Engineer: The target is the energy transducer TonB from Catenovulum sediminis: MKFSLVLVGLLFLISCQSTSQQPAKQTTNTSTNTNKQVGQLGKLPVKKPPDFSKAVAVNNNPIIRVHPRYPAAASKAGQEGWVVLEFTINKYGGTDKIKIVDASPEGIFEKDAINALKKWKYKPKVIAEKGVAQPGQRVLIHFNL

The starting minibinder is: QPIYIDGFDPNSPEFRRFLRRVRRFLRENFGDGAELELRDGSEIVVILDEEAADRFLRFLERL

Co-folded model of the target and the binder:
């Protein structure tokens, strides 16, 4: 019946420790973010994420949500961040037309956020017995260690 | 890879049927090592490796 929330917490830690190959020849440097520099750099600053808790855009919850993969280089660097995506819920309840609206740091988490959102499912909206697309949806995806 | 499933009425026969089907699929395809957590209300959490998660998501699309 009720199973422990501990399993979810343990898996987050394991995901953060997933190994991936990274080049060892990169120089370290504190500068504007790029995807390739995270594996050799210290932590990049993270700006405050937008607050969606009070916005109408948070009123449409997915029925299936897949947690994004944490980039190995970011995990090793202790780098956290967030991504804001805009997308359409298609007539079948899947996600289409995914765009990056904002991210911090830039160039670090976007790919994994998009790959997760592609797998999400929503309840289809039906008008006159036909599914209709719901454009202009937004989601904030956090990457925390 | 955590997969979250929500939106069911926890007291409905539809939820009980769905939960039975999900538990059966997990057992038959991944054995006793696959676990399903049911949080208060009706949120289902399933934690699988990436390959198993893709197979599970395809199963869900057929329900």
């Amino acid at each position: 019946m009720k199973f422990s929330l501990v399993l979810v917490g343990l898996l987050f830690l394991i995901s953060c420790q997933s190994t991936s190959q990274q080049p060892a020849k990169q120089t370290t440097n504190t500068s504007t973010n790029t995807n390739k520099q995270v594996g050799q750099l210290g932590k990049l600053p993270v700006k405050k994420p937008p607050d969606f808790s009070k916005a109408v855009a948070v009123n449409n919850n997915p029925i299936i949500r897949v947690h994004p993969r944490y980039p190995a280089a970011a995990s090793k660097a202790g780098q956290e961040g967030w991504v804001v995506l805009e997308f359409t819920i298609n007539k079948y309840g899947g996600t289409d037309k995914i765009k990056i609206v904002d991210a911090s740091p830039e160039g670090i988490f976007e790919k994994d956020a998009i790959n997760a959102l592609k797998k999400w499912k929503y309840k289809p909206k039906v008008i006159a017995e036909k599914g209709v697309a719901q454009p202009g949806q937004r989601v904030l995806i956090h990457f925390n260690l | 890879q955590p997969i979250y499933i929500d939106g069911f009425d926890p007291n409905s026969p539809e939820f009980r049927r769905f939960l039975r089907r999900v538990r059966r699929f997990l057992r038959e395809n991944f054995g006793d090592g696959a676990e399903l957590e049911l949080r208060d209300g009706s949120e289902i959490v399933v934690i699988l490796d990436e390959e198993a998660a893709d197979r599970f998501l395809r199963f869900l699309e057929r329900l």

Analyst: Every binding outcome here is computed from structures that are themselves predicted, not measured.

Engineer: Is P2R in the binder an upgrade?

Analyst: Yes, a predicted upgrade, and it becomes the parent sequence. This first-strand position keeps its backbone hydrogen bond to target H67 but stops packing against it. The pose shifts: binder Y4 now rests on H67, and binder Q1 loses its bond to that residue's backbone. Replacing a rigid proline may let the strand settle better.

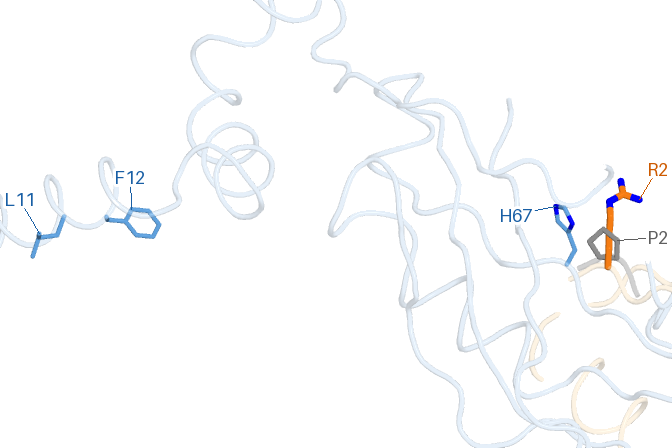
P2R near target H67, with the old side chain gray, the new one orange and target residues blue. Each close-up shows one of several predicted models, with close polar atoms joined by dashes; only those that persist from model to model count as bonds in the text.

Engineer: Can I3D+Y4F+L57Y out-bind the parent sequence?

Analyst: No, it falls far short, with no reliable predicted pose. In the parent, I3 grazes target I64, R65 and V66, Y4 lies against target R65 and H67, and second-helix L57 covers target V66 and K119. A charge or a bulky ring near the greasy V66 could be responsible.

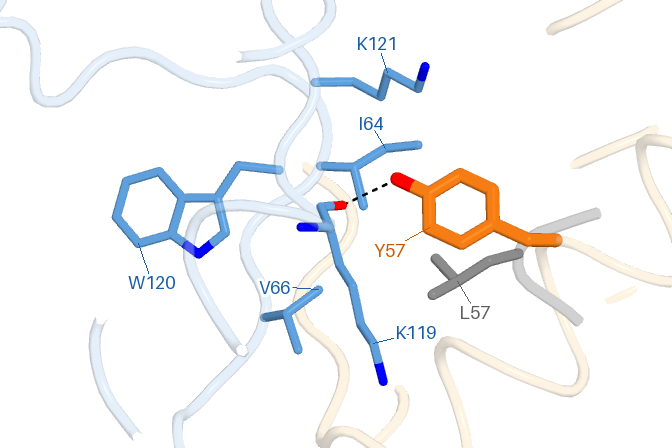
L57Y among target I64, V66, K119, W120 and K121.

Engineer: If E37Y+D54E were the only difference, would binding remain the same?

Analyst: Yes, predicted binding stays about level, so the parent stands. Second-strand position 37 makes no lasting contact either way. The helix loses D54's salt bridge to target K119, which suggests that bridge is dispensable.

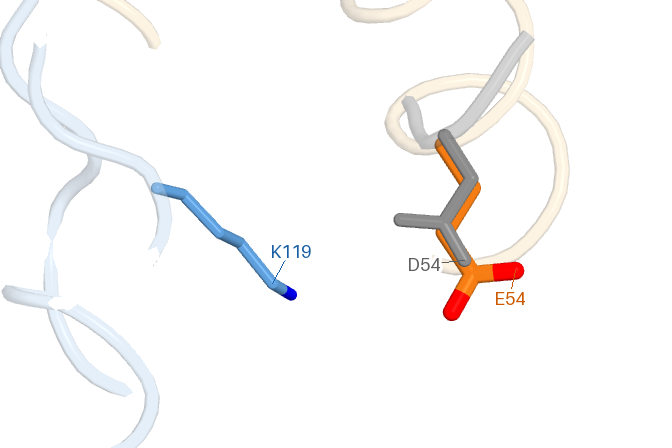
D54E beside target K119.

Engineer: I'm tempted to drop R2K+Y4E+Q6 substitution for D6, that is, R2K+Y4E+D6Q. Would I miss a better binder?

Analyst: Yes, it is predicted to bind better and becomes the parent sequence. The backbone pairing survives, and K2 packs against target H67. E4 adds a salt bridge to target R65 and a hydrogen bond to H67, while loop residue Q6 bonds to target P62's backbone and leans on I63. An acid suits this basic patch, though no mutation can take sole credit.

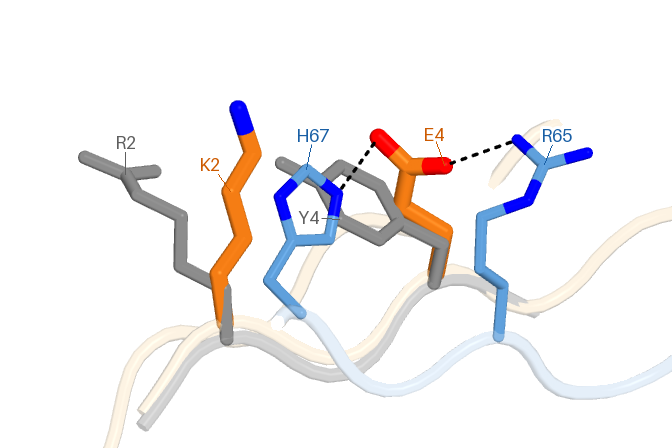
Y4E and R2K beside target R65 and H67.

Engineer: Is A53E+E61Y an upgrade?

Analyst: Yes, a computed upgrade, and both helix mutations join the parent sequence. Where A53 had no lasting contact, E53 forms a salt bridge with target K119, replacing binder D54's. Y61 gives up the bridge to target K121 but still packs there, reaches target I64 and hydrogen-bonds to K119's backbone. Either mutation could drive the gain.

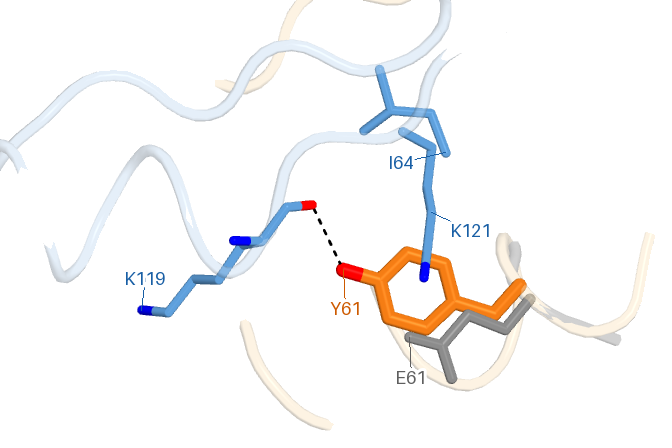
E61Y near target I64, K119 and K121, with the old binder overlaid on the new pose.

Engineer: Can K2R+E43V+L48Q out-bind the parent sequence?

Analyst: No, it is predicted to fall short. R2 keeps K2's contacts. On the third strand, position 43 stays off the target and Q48 only brushes target R69. Binder E4 loses its hold on target H67, and binder E53 its packing on target K119, so the harm may be indirect.

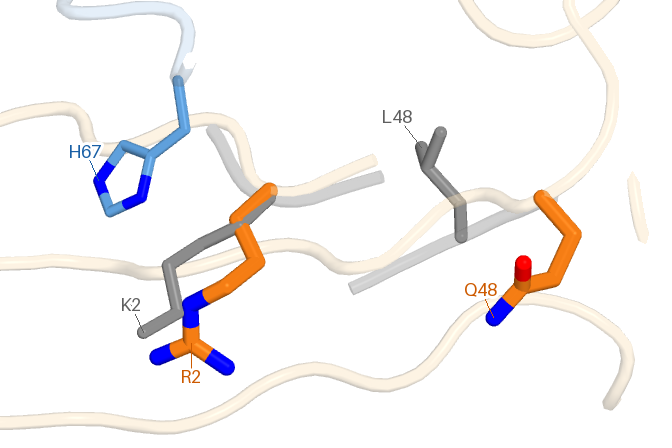
K2R and L48Q, with target H67.

Engineer: With I47T alone, would binding remain the same?

Analyst: Yes, about the same is expected, and the parent stays. Neither side chain at this third-strand position steadily touches the target.

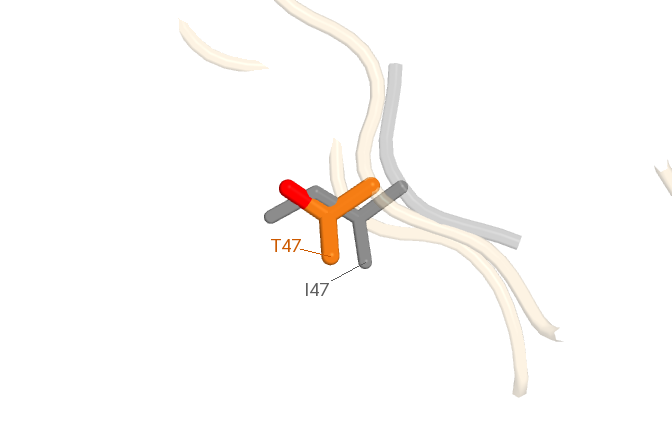
I47T, with no target residue near enough to draw.

Engineer: Would dropping Q1R+K2R+E53R mean missing a better binder?

Analyst: No, drop it; predicted binding declines steeply, and no dependable pose emerges. Parent residues Q1 and K2 engage target H67, and E53 pairs with target K119. Extra positive charge facing a basic surface plausibly causes repulsion.

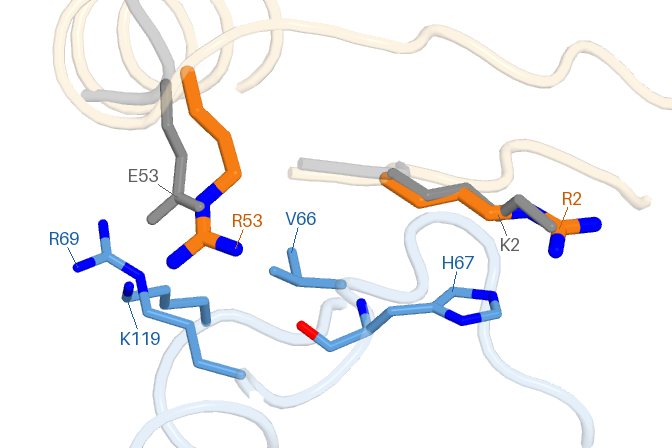
E53R and K2R overlaid on the parent's pose, near target V66, H67, R69 and K119.

Engineer: Is K2H+E50H+E53I an upgrade?

Analyst: No, a predicted downgrade. H2 preserves the contacts with target H67, but the helix loses the salt bridges from E50 to target R69 and from E53 to target K119. Binder D54 picks up K119 again, apparently without making up the difference.

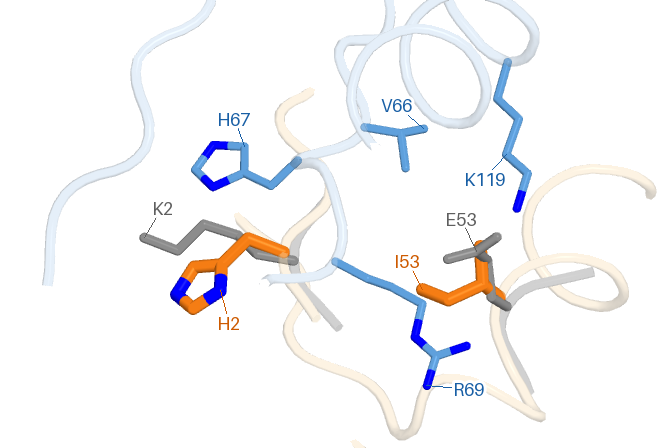
K2H and E53I near target V66, H67, R69 and K119.

Engineer: Can I5M+L57F+Y61D out-bind the parent sequence?

Analyst: No, it falls far short in the prediction. M5 reaches target I64, where I5 only grazed target I63, and F57 keeps leucine's partners. D61 trades tyrosine's packing and hydrogen bond for a bridge to target K121, and binder L60 leaves I64. Losing the helix's nonpolar cover may outweigh the new charge pair.

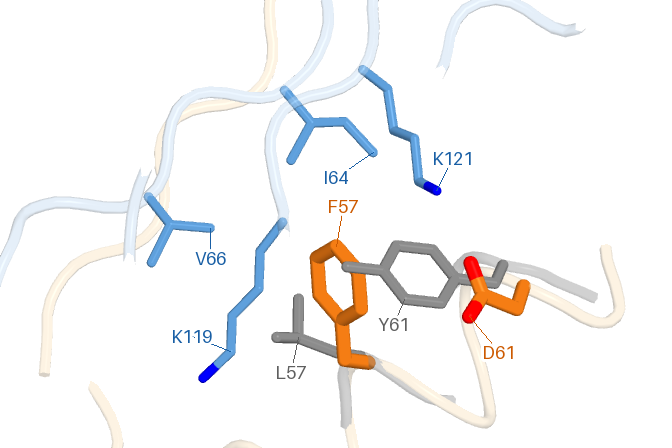
L57F and Y61D near target I64, V66, K119 and K121, with the old binder overlaid on the new pose.

Engineer: If I3Q+E50Y+Y61E were the only difference, would binding remain the same?

Analyst: No, it is expected to decrease sharply, and the pose is too uncertain to read. The design removes I3, which in this parent sits against target V66, along with the acid facing target R69 and the ring on target I64. Any of these could matter.

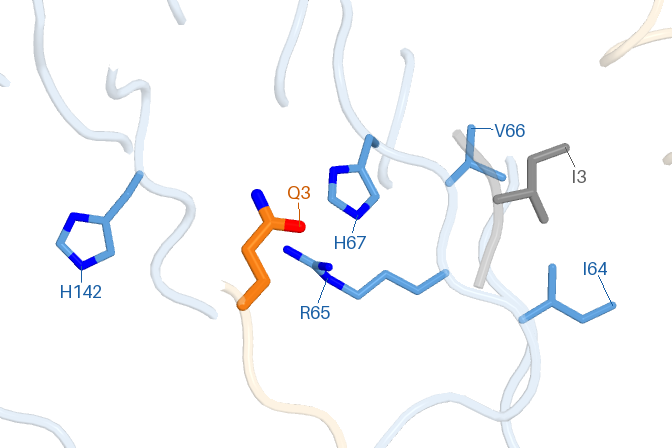
I3Q overlaid on the parent's pose, near target I64, R65, V66 and H67.

Engineer: I'm tempted to drop Q1R+E4K+Q6M. Would I miss a better binder?

Analyst: No, modelled binding declines greatly. K4 puts a like charge beside target R65 where E4 made a salt bridge, and R1 brings another near target R69 and K119. M6 loses the bond to target P62. The backbone pairing persists, so charge mismatch is a likely contributor.

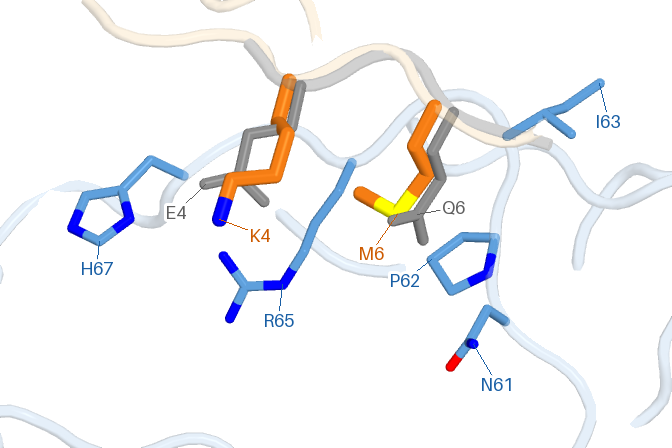
E4K and Q6M along target N61, P62, I63, R65 and H67.

Engineer: Is Q1T+E50L+Y61V an upgrade?

Analyst: No, a large predicted downgrade. T1 loses the bond to target H67's backbone, L50 touches target R69 but cannot pair with its charge, and V61 hardly reaches target K121. Valine seems too short to stand in for tyrosine, though its effect isn't isolated.

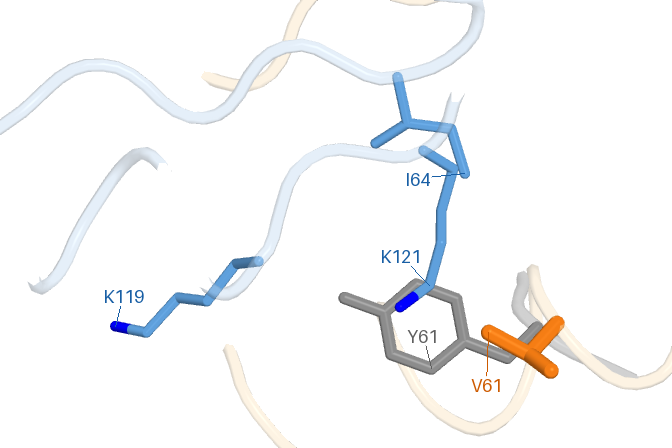
Y61V near target I64, K119 and K121.

Engineer: Can K2Q+I3T+Q6N out-bind the parent sequence?

Analyst: No, it is computed to fall far short, without a trustworthy pose. Threonine offers target V66 less nonpolar surface, asparagine may not reach target P62, and K2's packing on target H67 could also suffer.

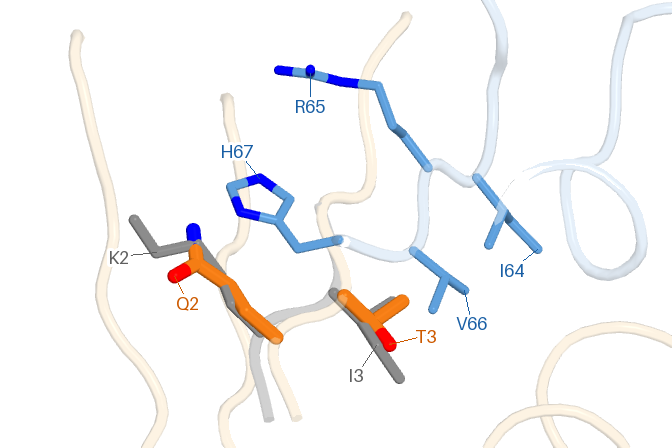
K2Q and I3T beside target I64, R65, V66 and H67.

Engineer: With only I3L+E50R+L57R changed, would binding remain the same?

Analyst: No, predicted binding drops heavily, and the binder's placement is unresolved. Both residues covering target V66 change, one to a charged side chain, and arginine replaces the acid paired with target R69. Repulsion and poorer packing are plausible causes.

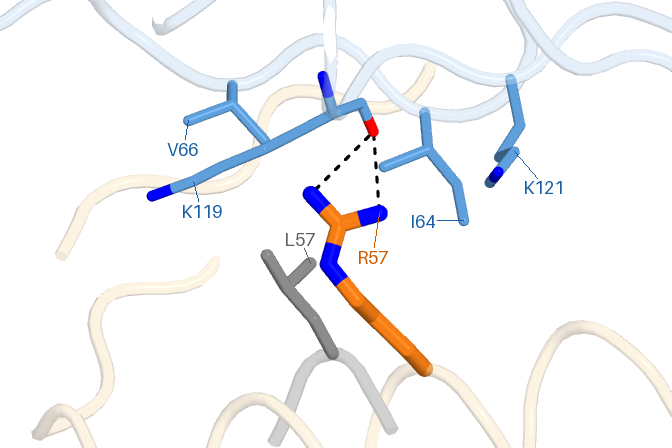
L57R near target I64, V66, K119 and K121.

Engineer: Would leaving E43V off the panel mean missing a better binder?

Analyst: No, drop it; predicted binding declines. Neither residue steadily contacts the target, yet binder E4 loses its hydrogen bond to target H67, and binder E53 stops packing on target K119 and pairs with R69. Local contacts don't explain this; reduced negative charge might.

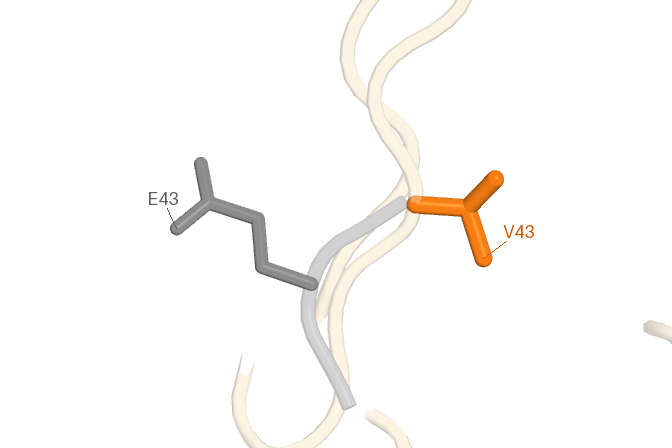
E43V, with the old binder overlaid on the new pose and no target residue nearby.

Engineer: Is E28D+E43V an upgrade?

Analyst: No, a modelled downgrade. First-helix position 28 also lies off the interface. The contact changes resemble those of E43V alone, so E28D appears to add little.

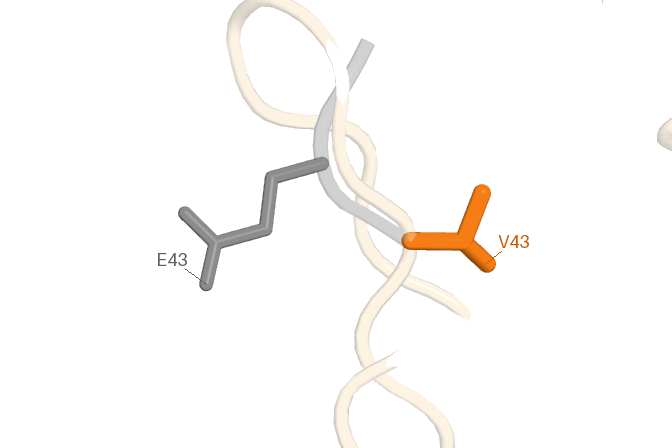
E43V in the double mutant, with the old binder overlaid on the new pose and no target residue drawn.

Engineer: Can K2R+E43V out-bind the parent sequence?

Analyst: No, it is predicted to fall far short. R2 retains K2's contacts with target H67, while binder E4 lets go of H67 and binder E53 shifts as with E43V alone. K2R seems to deepen the loss, but the contacts don't show why, or why adding L48Q softens it.

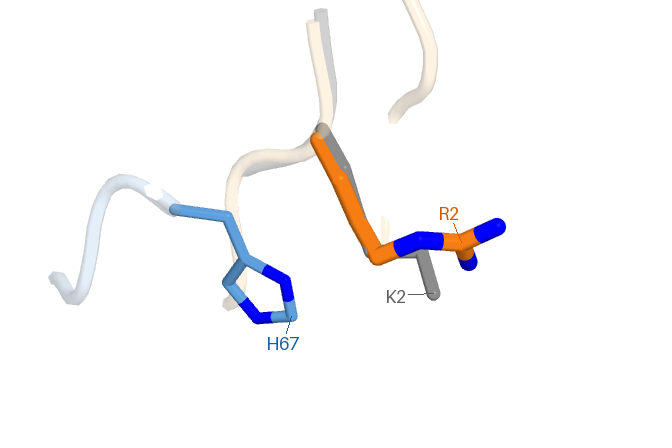
K2R beside target H67, with the old binder overlaid on the new pose.

Engineer: Which design is best overall?

Analyst: The one carrying P2K+Y4E+D6Q+A53E+E61Y, which has a confidently modelled interface and is predicted to bind far better than the start: QKIEIQGFDPNSPEFRRFLRRVRRFLRENFGDGAELELRDGSEIVVILDEEAEDRFLRFLYRL

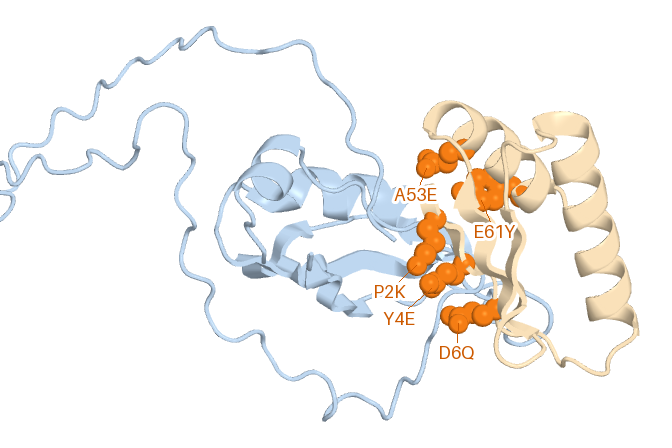
The final complex, with the target pale blue, the binder pale orange and mutated side chains as orange spheres.

Engineer: So what does this target want from a binder?

Analyst: The predictions favor a strand and loop pairing with the backbone of target I63, R65 and H67. Along that stretch, they prefer binder K2 against H67, an acid at 4 for R65, and glutamines at 1 and 6 to bond with the target backbone.

They also favor nonpolar binder residues I3, L57 and L60 over target V66 and I64, tyrosine at 61 against target I64 and K121, and glutamates at 50 and 53 for target R69 and K119. Binder E43 is worth keeping despite lacking direct contact.

They disfavor added positive charge near the basic patch, polar residues at 3 and small ones at 61, although those lessons come from combined mutations.